# Substitutions in a nanobody designed against a Puia dinghuensis protein

The starting design is a 124-residue nanobody (VHH) whose CDR2 and CDR3 loops rest on strands and adjoining loops of its target, the T9SS C-terminal target domain-containing protein from Puia dinghuensis. All structures and binding outcomes here are computed predictions, not measurements.

Target sequence: MVTVYPNPFYNTISVSAAETFTHLILTSEQGVALWAKEYPGGITNTQIPVSGLPQGLYYLTIDGVTFKLLKN

Starting nanobody: QVQLVESGGGLVQTGDSLRLSCAASGRTFDIAAMGWFRQAPGKERELVAAIWLGIGSTYYADFAKGRFTISRDNAKNMLYLRMSSLKPEDTAVYYCAAGREGGFIDRRGEYDYWGQGTQVTVSS

Backbone model:
Amino acid sequence: MVTVYPNPFYNTISVSAAETFTHLILTSEQGVALWAKEYPGGITNTQIPVSGLPQGLYYLTIDGVTFKLLKN
Amino acid sequence: QVQLVESGGGLVQTGDSLRLSCAASGRTFDIAAMGWFRQAPGKERELVAAIWLGIGSTYYADFAKGRFTISRDNAKNMLYLRMSSLKPEDTAVYYCAAGREGGFIDRRGEYDYWGQGTQVTVSS
């Protein structure tokens, strides 16, 4: 199970999971990949610094699973 | 280390097209993104276009949308920028850049390696 929080988010998106994940992609509402990171050995927790993003809708994809998030 | 060498710049006229090339060499296996930046005299270096090497997704500055196309050839470690409908405002030194750790694709601070640049001059 992967948990992505908070939603709405402000300055940071937190990701926590019971199993490892390796690829994160943050996409704008228009489908543009704005931010990405890879962790080849896998991790279970990370934080994404996102304070510079405009208000609006974003999608975070973690190993192919997509979460809809709102930036306040 | 990664070395980047740009080519293809020159003097062209308004409305012309031009294709820039960037050859990457060295330790390139961990590069996450590559991009083109430009710097006009007296201005800050700004993103033109970038590409995520893993997923192939592209990002374009507003002034480049519809006129410029970024592309790559991973087998040859080449990055290209096709520029069409060139305007005098596009006159700048164009830099190839590469970043290996990821982060925000449009922020120049995310890019670790830079070429020496190629001059593009667009006359009226």

Numbering is sequential along each chain. In CDR3, Gly103 and Ile105 form backbone hydrogen bonds with target Ala36 and Leu34, respectively, and Ile105 also lies against that leucine. Between them, Phe104 sits among target Leu34, Trp35, Val50 and Leu53. In CDR2, Trp52 covers target Ala33, Trp35 and Ala36 and hydrogen-bonds to the Ala33 backbone. Binder Ile55 meets target Ile25, and binder Tyr59 meets target Val32 and Leu34.

Each mutant is compared with the template, the best design so far. All substitutions are in the binder.

## 1. E101D

Glu101 in CDR3 only grazes target Lys37. Applied to the starting design, E101D is predicted to be detrimental to binding. The shorter Asp101 brushes target Ala36 and Lys37, while Trp52 and Ile105 lose their hydrogen bonds to the target backbone. The cost may come from this wider shift in fit.

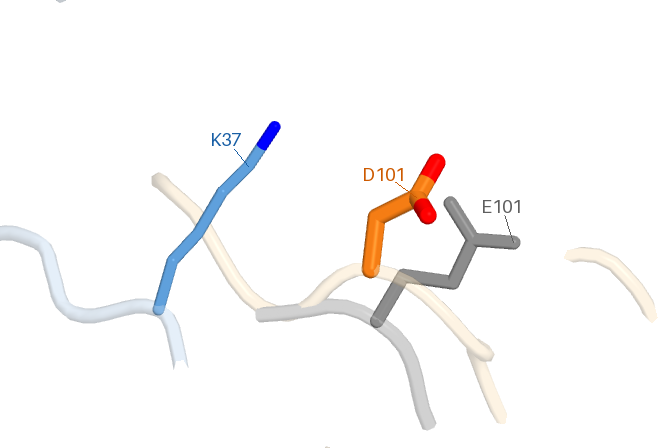
E101D near target Lys37, with the old side chain gray, the new one orange and the target blue. Throughout, dashed lines are the polar contacts of just the one model drawn; the text follows the consensus of the predictions, so the two can differ.

## 2. F104L

Phe104 occupies the hydrophobic patch formed by target Leu34, Trp35, Val50 and Leu53. With F104L, the binder is expected to bind far less strongly. No reliable bound arrangement emerges, suggesting that the smaller leucine cannot anchor CDR3 in this template.

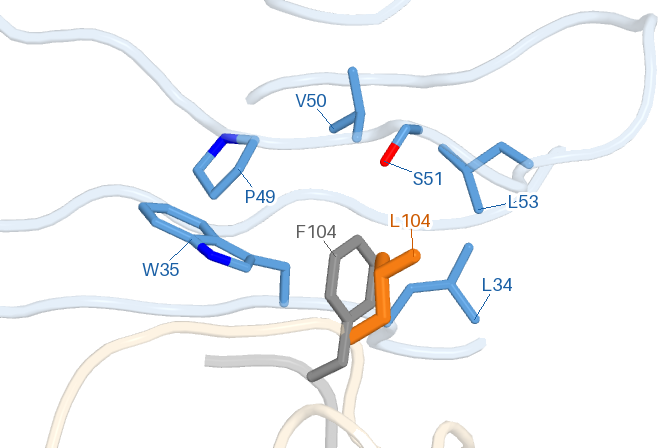
F104L with target Leu34, Trp35, Val50 and Leu53.

## 3. T58A/E101D/D106F

Thr58 in CDR2 skims target Val32, Glu101 skims target Lys37, and Asp106 in CDR3 has no lasting contact. In the modelled complex, T58A/E101D/D106F binds more favorably and becomes the template. Ala58 and Asp101 remain peripheral, whereas Phe106 lies against target Leu34. Covering that leucine with a nonpolar ring plausibly helps, although the gain cannot be assigned to one substitution.

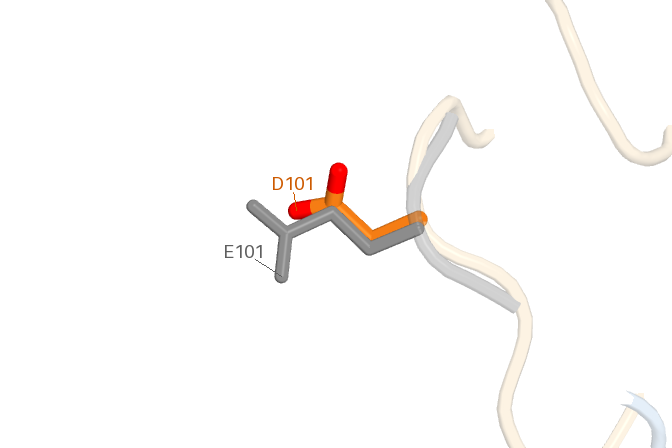
The E101D site, with no target residue near enough to show.

## 4. G102I/G103S/F104W

Gly102 lightly touches target Ala36 and Lys37, Gly103 pairs with the target Ala36 backbone, and Phe104 fills the hydrophobic patch. G102I/G103S/F104W amounts to a predicted loss for binding. Ser103 keeps the backbone bond and Trp104 additionally reaches target Leu26, but binder Arg107 loses the template's hydrogen bond to the target Ser51 backbone. The added bulk may displace the loop enough to outweigh the extra packing.

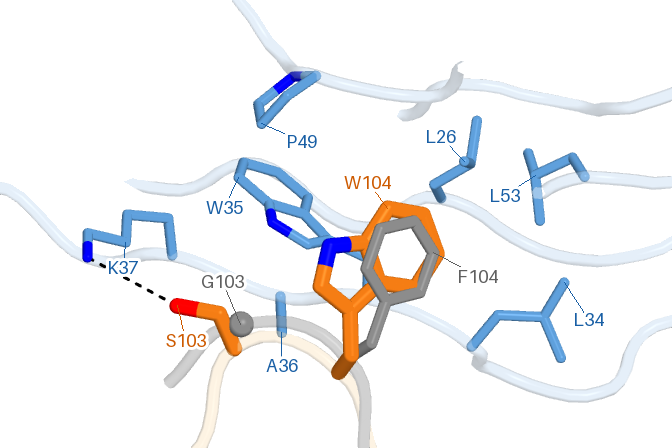
F104W and G103S with target Leu26, Leu34, Trp35, Ala36 and Leu53.

## 5. F29S

Phe29 lies in CDR1 and makes no persistent contact with the target. Introducing F29S sharply decreases predicted affinity. Ser29 makes none either, yet Trp52 and Ile105 lose their hydrogen bonds to the target, and Tyr59 leaves target Leu34. The ring probably supports the binding loops from within the nanobody.

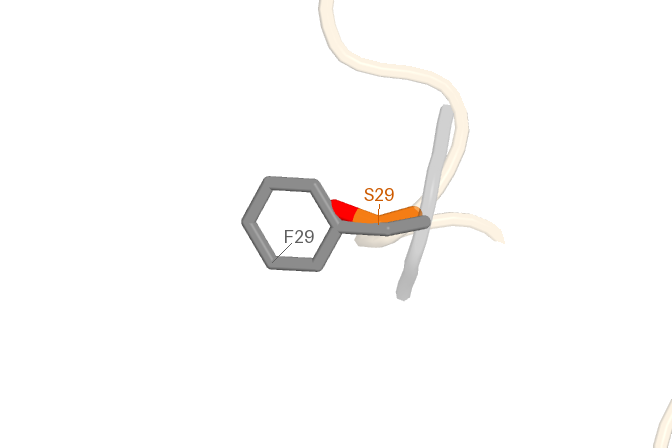
F29S, with the old binder overlaid on the new pose and no target residue within range.

## 6. G103T/I105L/F106Y

Gly103 and Ile105 pair with the target backbone, and Ile105 and Phe106 rest on target Leu34. Applied to the template, G103T/I105L/F106Y is predicted to be highly detrimental. Thr103 loses its backbone bond, Leu105 keeps its bond but not its packing, and Tyr106 moves to target Leu53. Binder Phe104 also withdraws from target Leu34 and Leu53, so poorer coverage of the patch is a likely cause.

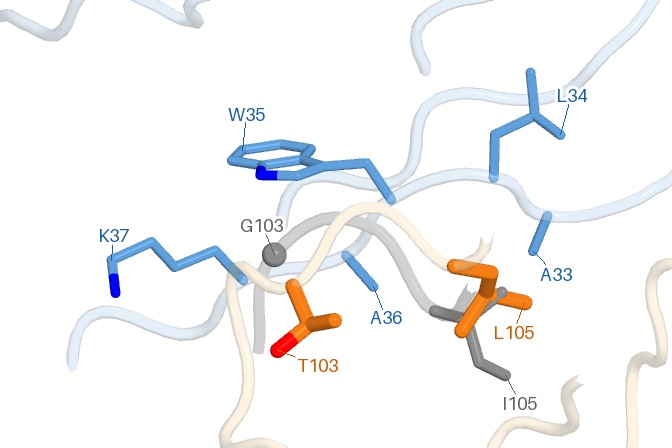
G103T and I105L beside target Ala33 through Lys37.

## 7. G102E

Gly102 makes only glancing contact with target Ala36 and Lys37. If the template carries G102E, it is expected to bind much less strongly. The mutant has no well-defined placement on the target. Although glutamate could in principle pair with the lysine, the loop may need glycine's small size or backbone freedom here.

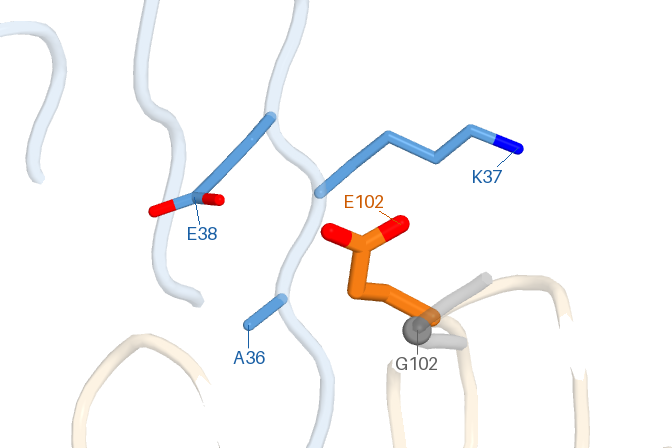
G102E with target Ala36, Lys37 and Glu38.

## 8. D101L

Asp101 sits just within reach of target Lys37. In the computed complex, D101L binds far less favorably than the template. Leu101 only grazes target Ala36, and binder Phe106 comes away from target Leu34. A nonpolar side chain may suit this charged edge poorly, though the contacts do not explain so large a drop.

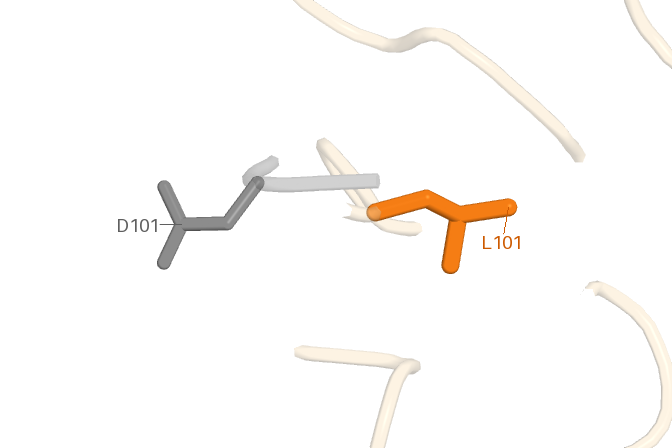
D101L, with no target residue close enough to draw.

## 9. W52Y/D101N/F104V

Trp52 covers target Ala33, Trp35 and Ala36, Asp101 brushes target Lys37, and Phe104 holds the hydrophobic patch. W52Y/D101N/F104V represents a large predicted loss for binding. No convincing complex forms in the model. Shrinking two broad packing residues at once probably removes too much nonpolar surface.

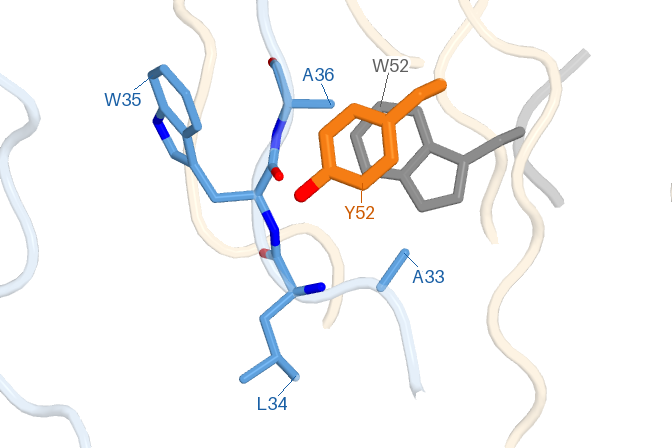
W52Y with target Ala33, Leu34, Trp35 and Ala36.

## 10. Y59F/F104S/R107S

Tyr59 contacts target Val32 and Leu34, Phe104 sits in the patch, and Arg107 hydrogen-bonds to the target Ser51 backbone. Introducing Y59F/F104S/R107S greatly lowers computed affinity. The binding geometry is left uncertain. Serine is likely too small and polar for the patch and too short to replace arginine, but these effects are not separated.

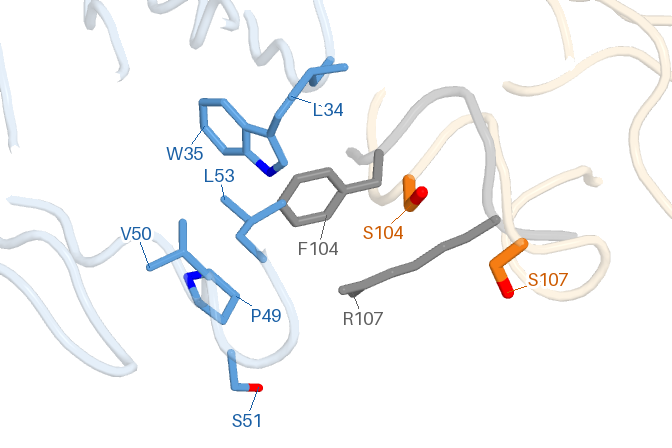
F104S and R107S overlaid on the earlier design's pose, with target Leu34, Trp35, Val50, Ser51 and Leu53.

## 11. G54R

Gly54 in CDR2 has no stable partner on the target. Applied to the template, G54R is predicted to be beneficial for binding, and it is carried forward. Arg54 forms a salt bridge with target Glu38. Its long, positive side chain appears to add an attachment point outside the hydrophobic patch without costing existing contacts.

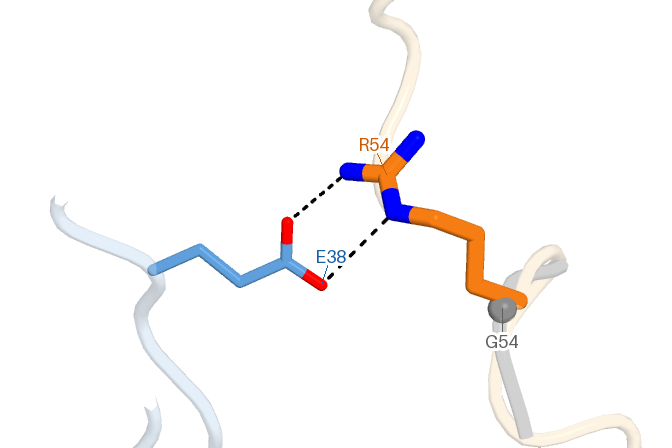
G54R with target Glu38.

## 12. Y59L/G102K/F104N

Tyr59 rests on target Leu34, Gly102 skims target Ala36 and Lys37, and Phe104 now touches target Leu26 along with the rest of the patch. With Y59L/G102K/F104N, the binder is expected to bind far more weakly. It cannot be placed reliably. A polar amide in the patch and a long side chain replacing glycine could each contribute.

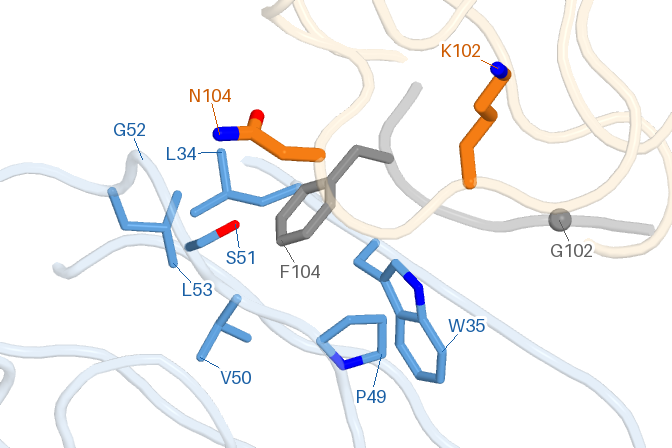
F104N and G102K with target Leu34, Trp35 and Pro49 through Leu53.

## 13. F104Y/I105V/R107L

Phe104 fills the patch, Ile105 both packs against and hydrogen-bonds to target Leu34, and Arg107 bonds to target Ser51. In the modelled complex, F104Y/I105V/R107L binds much less favorably than the template. Tyr104 hydrogen-bonds to the target Pro49 backbone but gives up target Leu26, Val50 and Leu53. Binder Val105 and Leu107 both disengage. The new polar bond seems a poor exchange for so much of CDR3's hold.

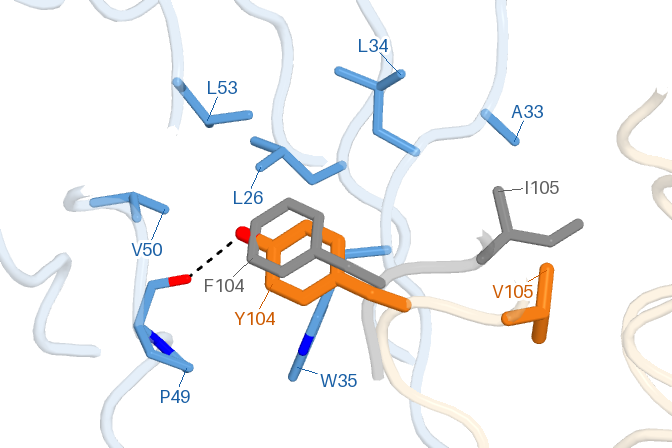
F104Y and I105V with target Leu26, Leu34, Trp35, Pro49, Val50 and Leu53.

## 14. G103L

Gly103 shares a backbone hydrogen bond with target Ala36. G103L comes out as roughly neutral for predicted binding, and the template is retained. Leu103 loses that bond and only brushes the target strand. Meanwhile, binder Trp52 gains contact with target Leu34, and binder Asp101 engages target Lys37 and the Glu38 backbone, which may compensate.

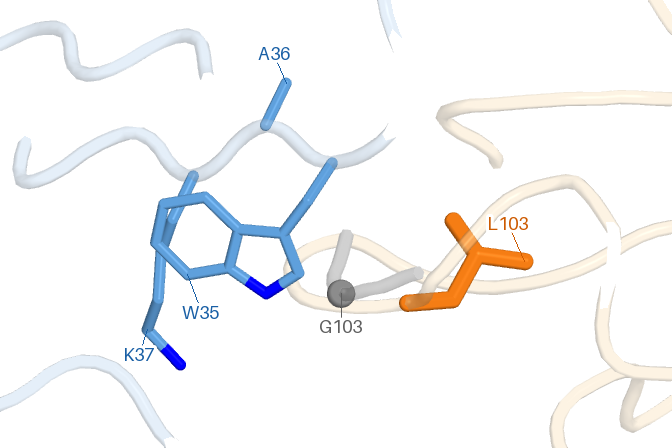
G103L with target Trp35, Ala36 and Lys37.

## 15. I55L/G102R/R107Y

Ile55 lies against target Ile25, Gly102 borders target Ala36 and Lys37, and Arg107 bonds to target Ser51. Introducing I55L/G102R/R107Y steeply reduces predicted affinity. No dependable binding mode is found. The result fits a need for glycine at binder position 102, although the other substitutions may share the cost.

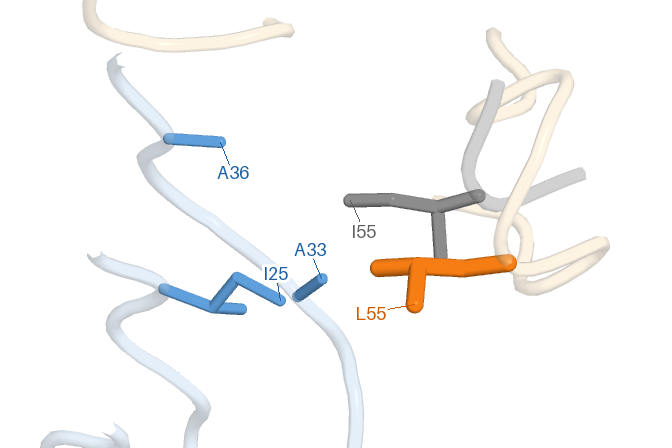
I55L with target Ile25, Ala33 and Ala36.

## 16. I105Y

Ile105 holds target Leu34 through both its backbone and its side chain. Applied to the template, I105Y is predicted to be severely detrimental. The model does not settle on a bound structure. A bulky ring in place of the strand-favoring isoleucine may keep the two backbones from pairing.

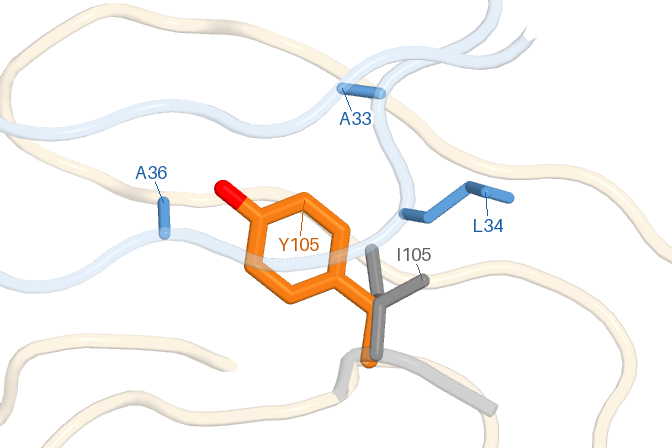
I105Y with target Ala33, Leu34 and Ala36.

## 17. D101K

Asp101 lightly contacts target Ala36 and Lys37. With D101K, the binder is expected to bind about as strongly, so the template stays. Lys101 grazes target Lys37, and binder Arg54 adds packing against target Glu38. Tolerance of the reversed charge suggests that a negative charge here is not essential in this template.

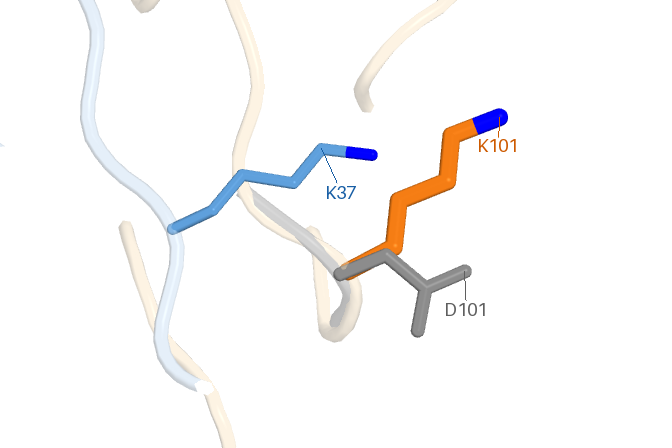
D101K with target Lys37.

## 18. F104L

Phe104 contacts target Leu26, Leu34, Trp35, Val50 and Leu53 in the current template. In the computed complex, F104L binds more favorably and becomes the new template. Leu104 retains target Leu34, Val50 and Leu53. Binder Gly103 loses its backbone bond and Phe106 leaves target Leu34, but Trp52 gains that leucine, Ser57 bonds to the target Ala33 backbone, and Asp101 settles against target Lys37.

The same substitution is strongly unfavorable in mutant 2. The substitutions acquired since then probably steady the complex enough for a smaller side chain to let the loops reseat.

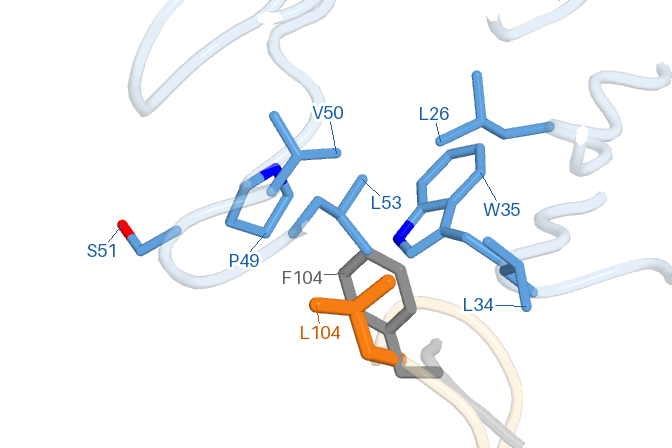
F104L with target Leu26, Leu34, Trp35, Val50 and Leu53.

## 19. W52M/D101R/I105V

Trp52 spans target Ala33 through Ala36, Asp101 now forms a salt bridge with target Lys37, and Ile105 pairs with target Leu34. W52M/D101R/I105V amounts to a major predicted loss for binding. No trustworthy complex results. Removing the indole, reversing the charge and trimming the isoleucine probably weaken several attachments along the same target strand.

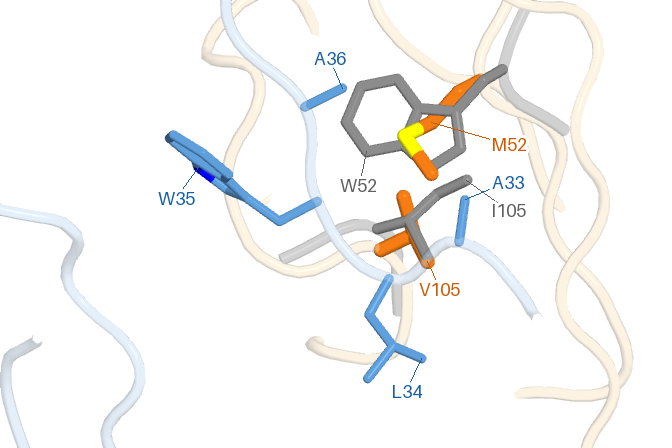
W52M and I105V with target Ala33, Leu34, Trp35 and Ala36.

## The final design and what the target favors

The best design is mutant 18, which carries G54R/T58A/E101D/F104L/D106F. It is predicted to bind far better than the starting design, and its interface is modelled with confidence.

Final sequence: QVQLVESGGGLVQTGDSLRLSCAASGRTFDIAAMGWFRQAPGKERELVAAIWLRIGSAYYADFAKGRFTISRDNAKNMLYLRMSSLKPEDTAVYYCAAGRDGGLIFRRGEYDYWGQGTQVTVSS

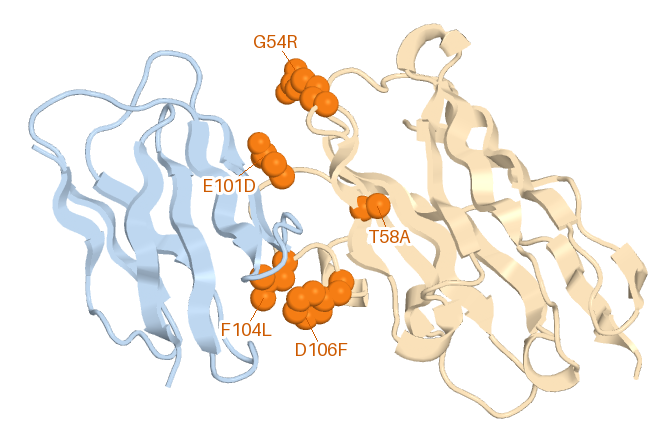
The final complex, with the target pale blue, the binder pale orange and the side chains that differ from the start as orange spheres.

The predictions favor a nonpolar center built around target Leu34. Binder Trp52, Tyr59, Leu104 and Ile105 surround it, with Leu104 extending to target Val50 and Leu53, and Phe106 also meeting that Leu53. Binder position 104 calls for a sizeable hydrophobic side chain, either phenylalanine or leucine depending on the rest of the binder.

They also favor hydrogen bonds to the target backbone. In the final design, Trp52 and Ser57 bond to target Ala33, Ile105 to target Leu34, Gly102 to target Ala36, and Arg107 to target Ser51. At the charged edge, binder Arg54 pairs with target Glu38, a gain seen in isolation. Binder Asp101 pairs with target Lys37, though earlier templates tolerate lysine, but not leucine, in its place.

The predictions argue against replacing binder Gly102, putting a bulky ring at position 105, or reducing Phe29 to serine, even though it has no steady target contact. Mutants that replace Trp52 or put a small or polar residue at position 104 also fare poorly, although each carries other substitutions as well.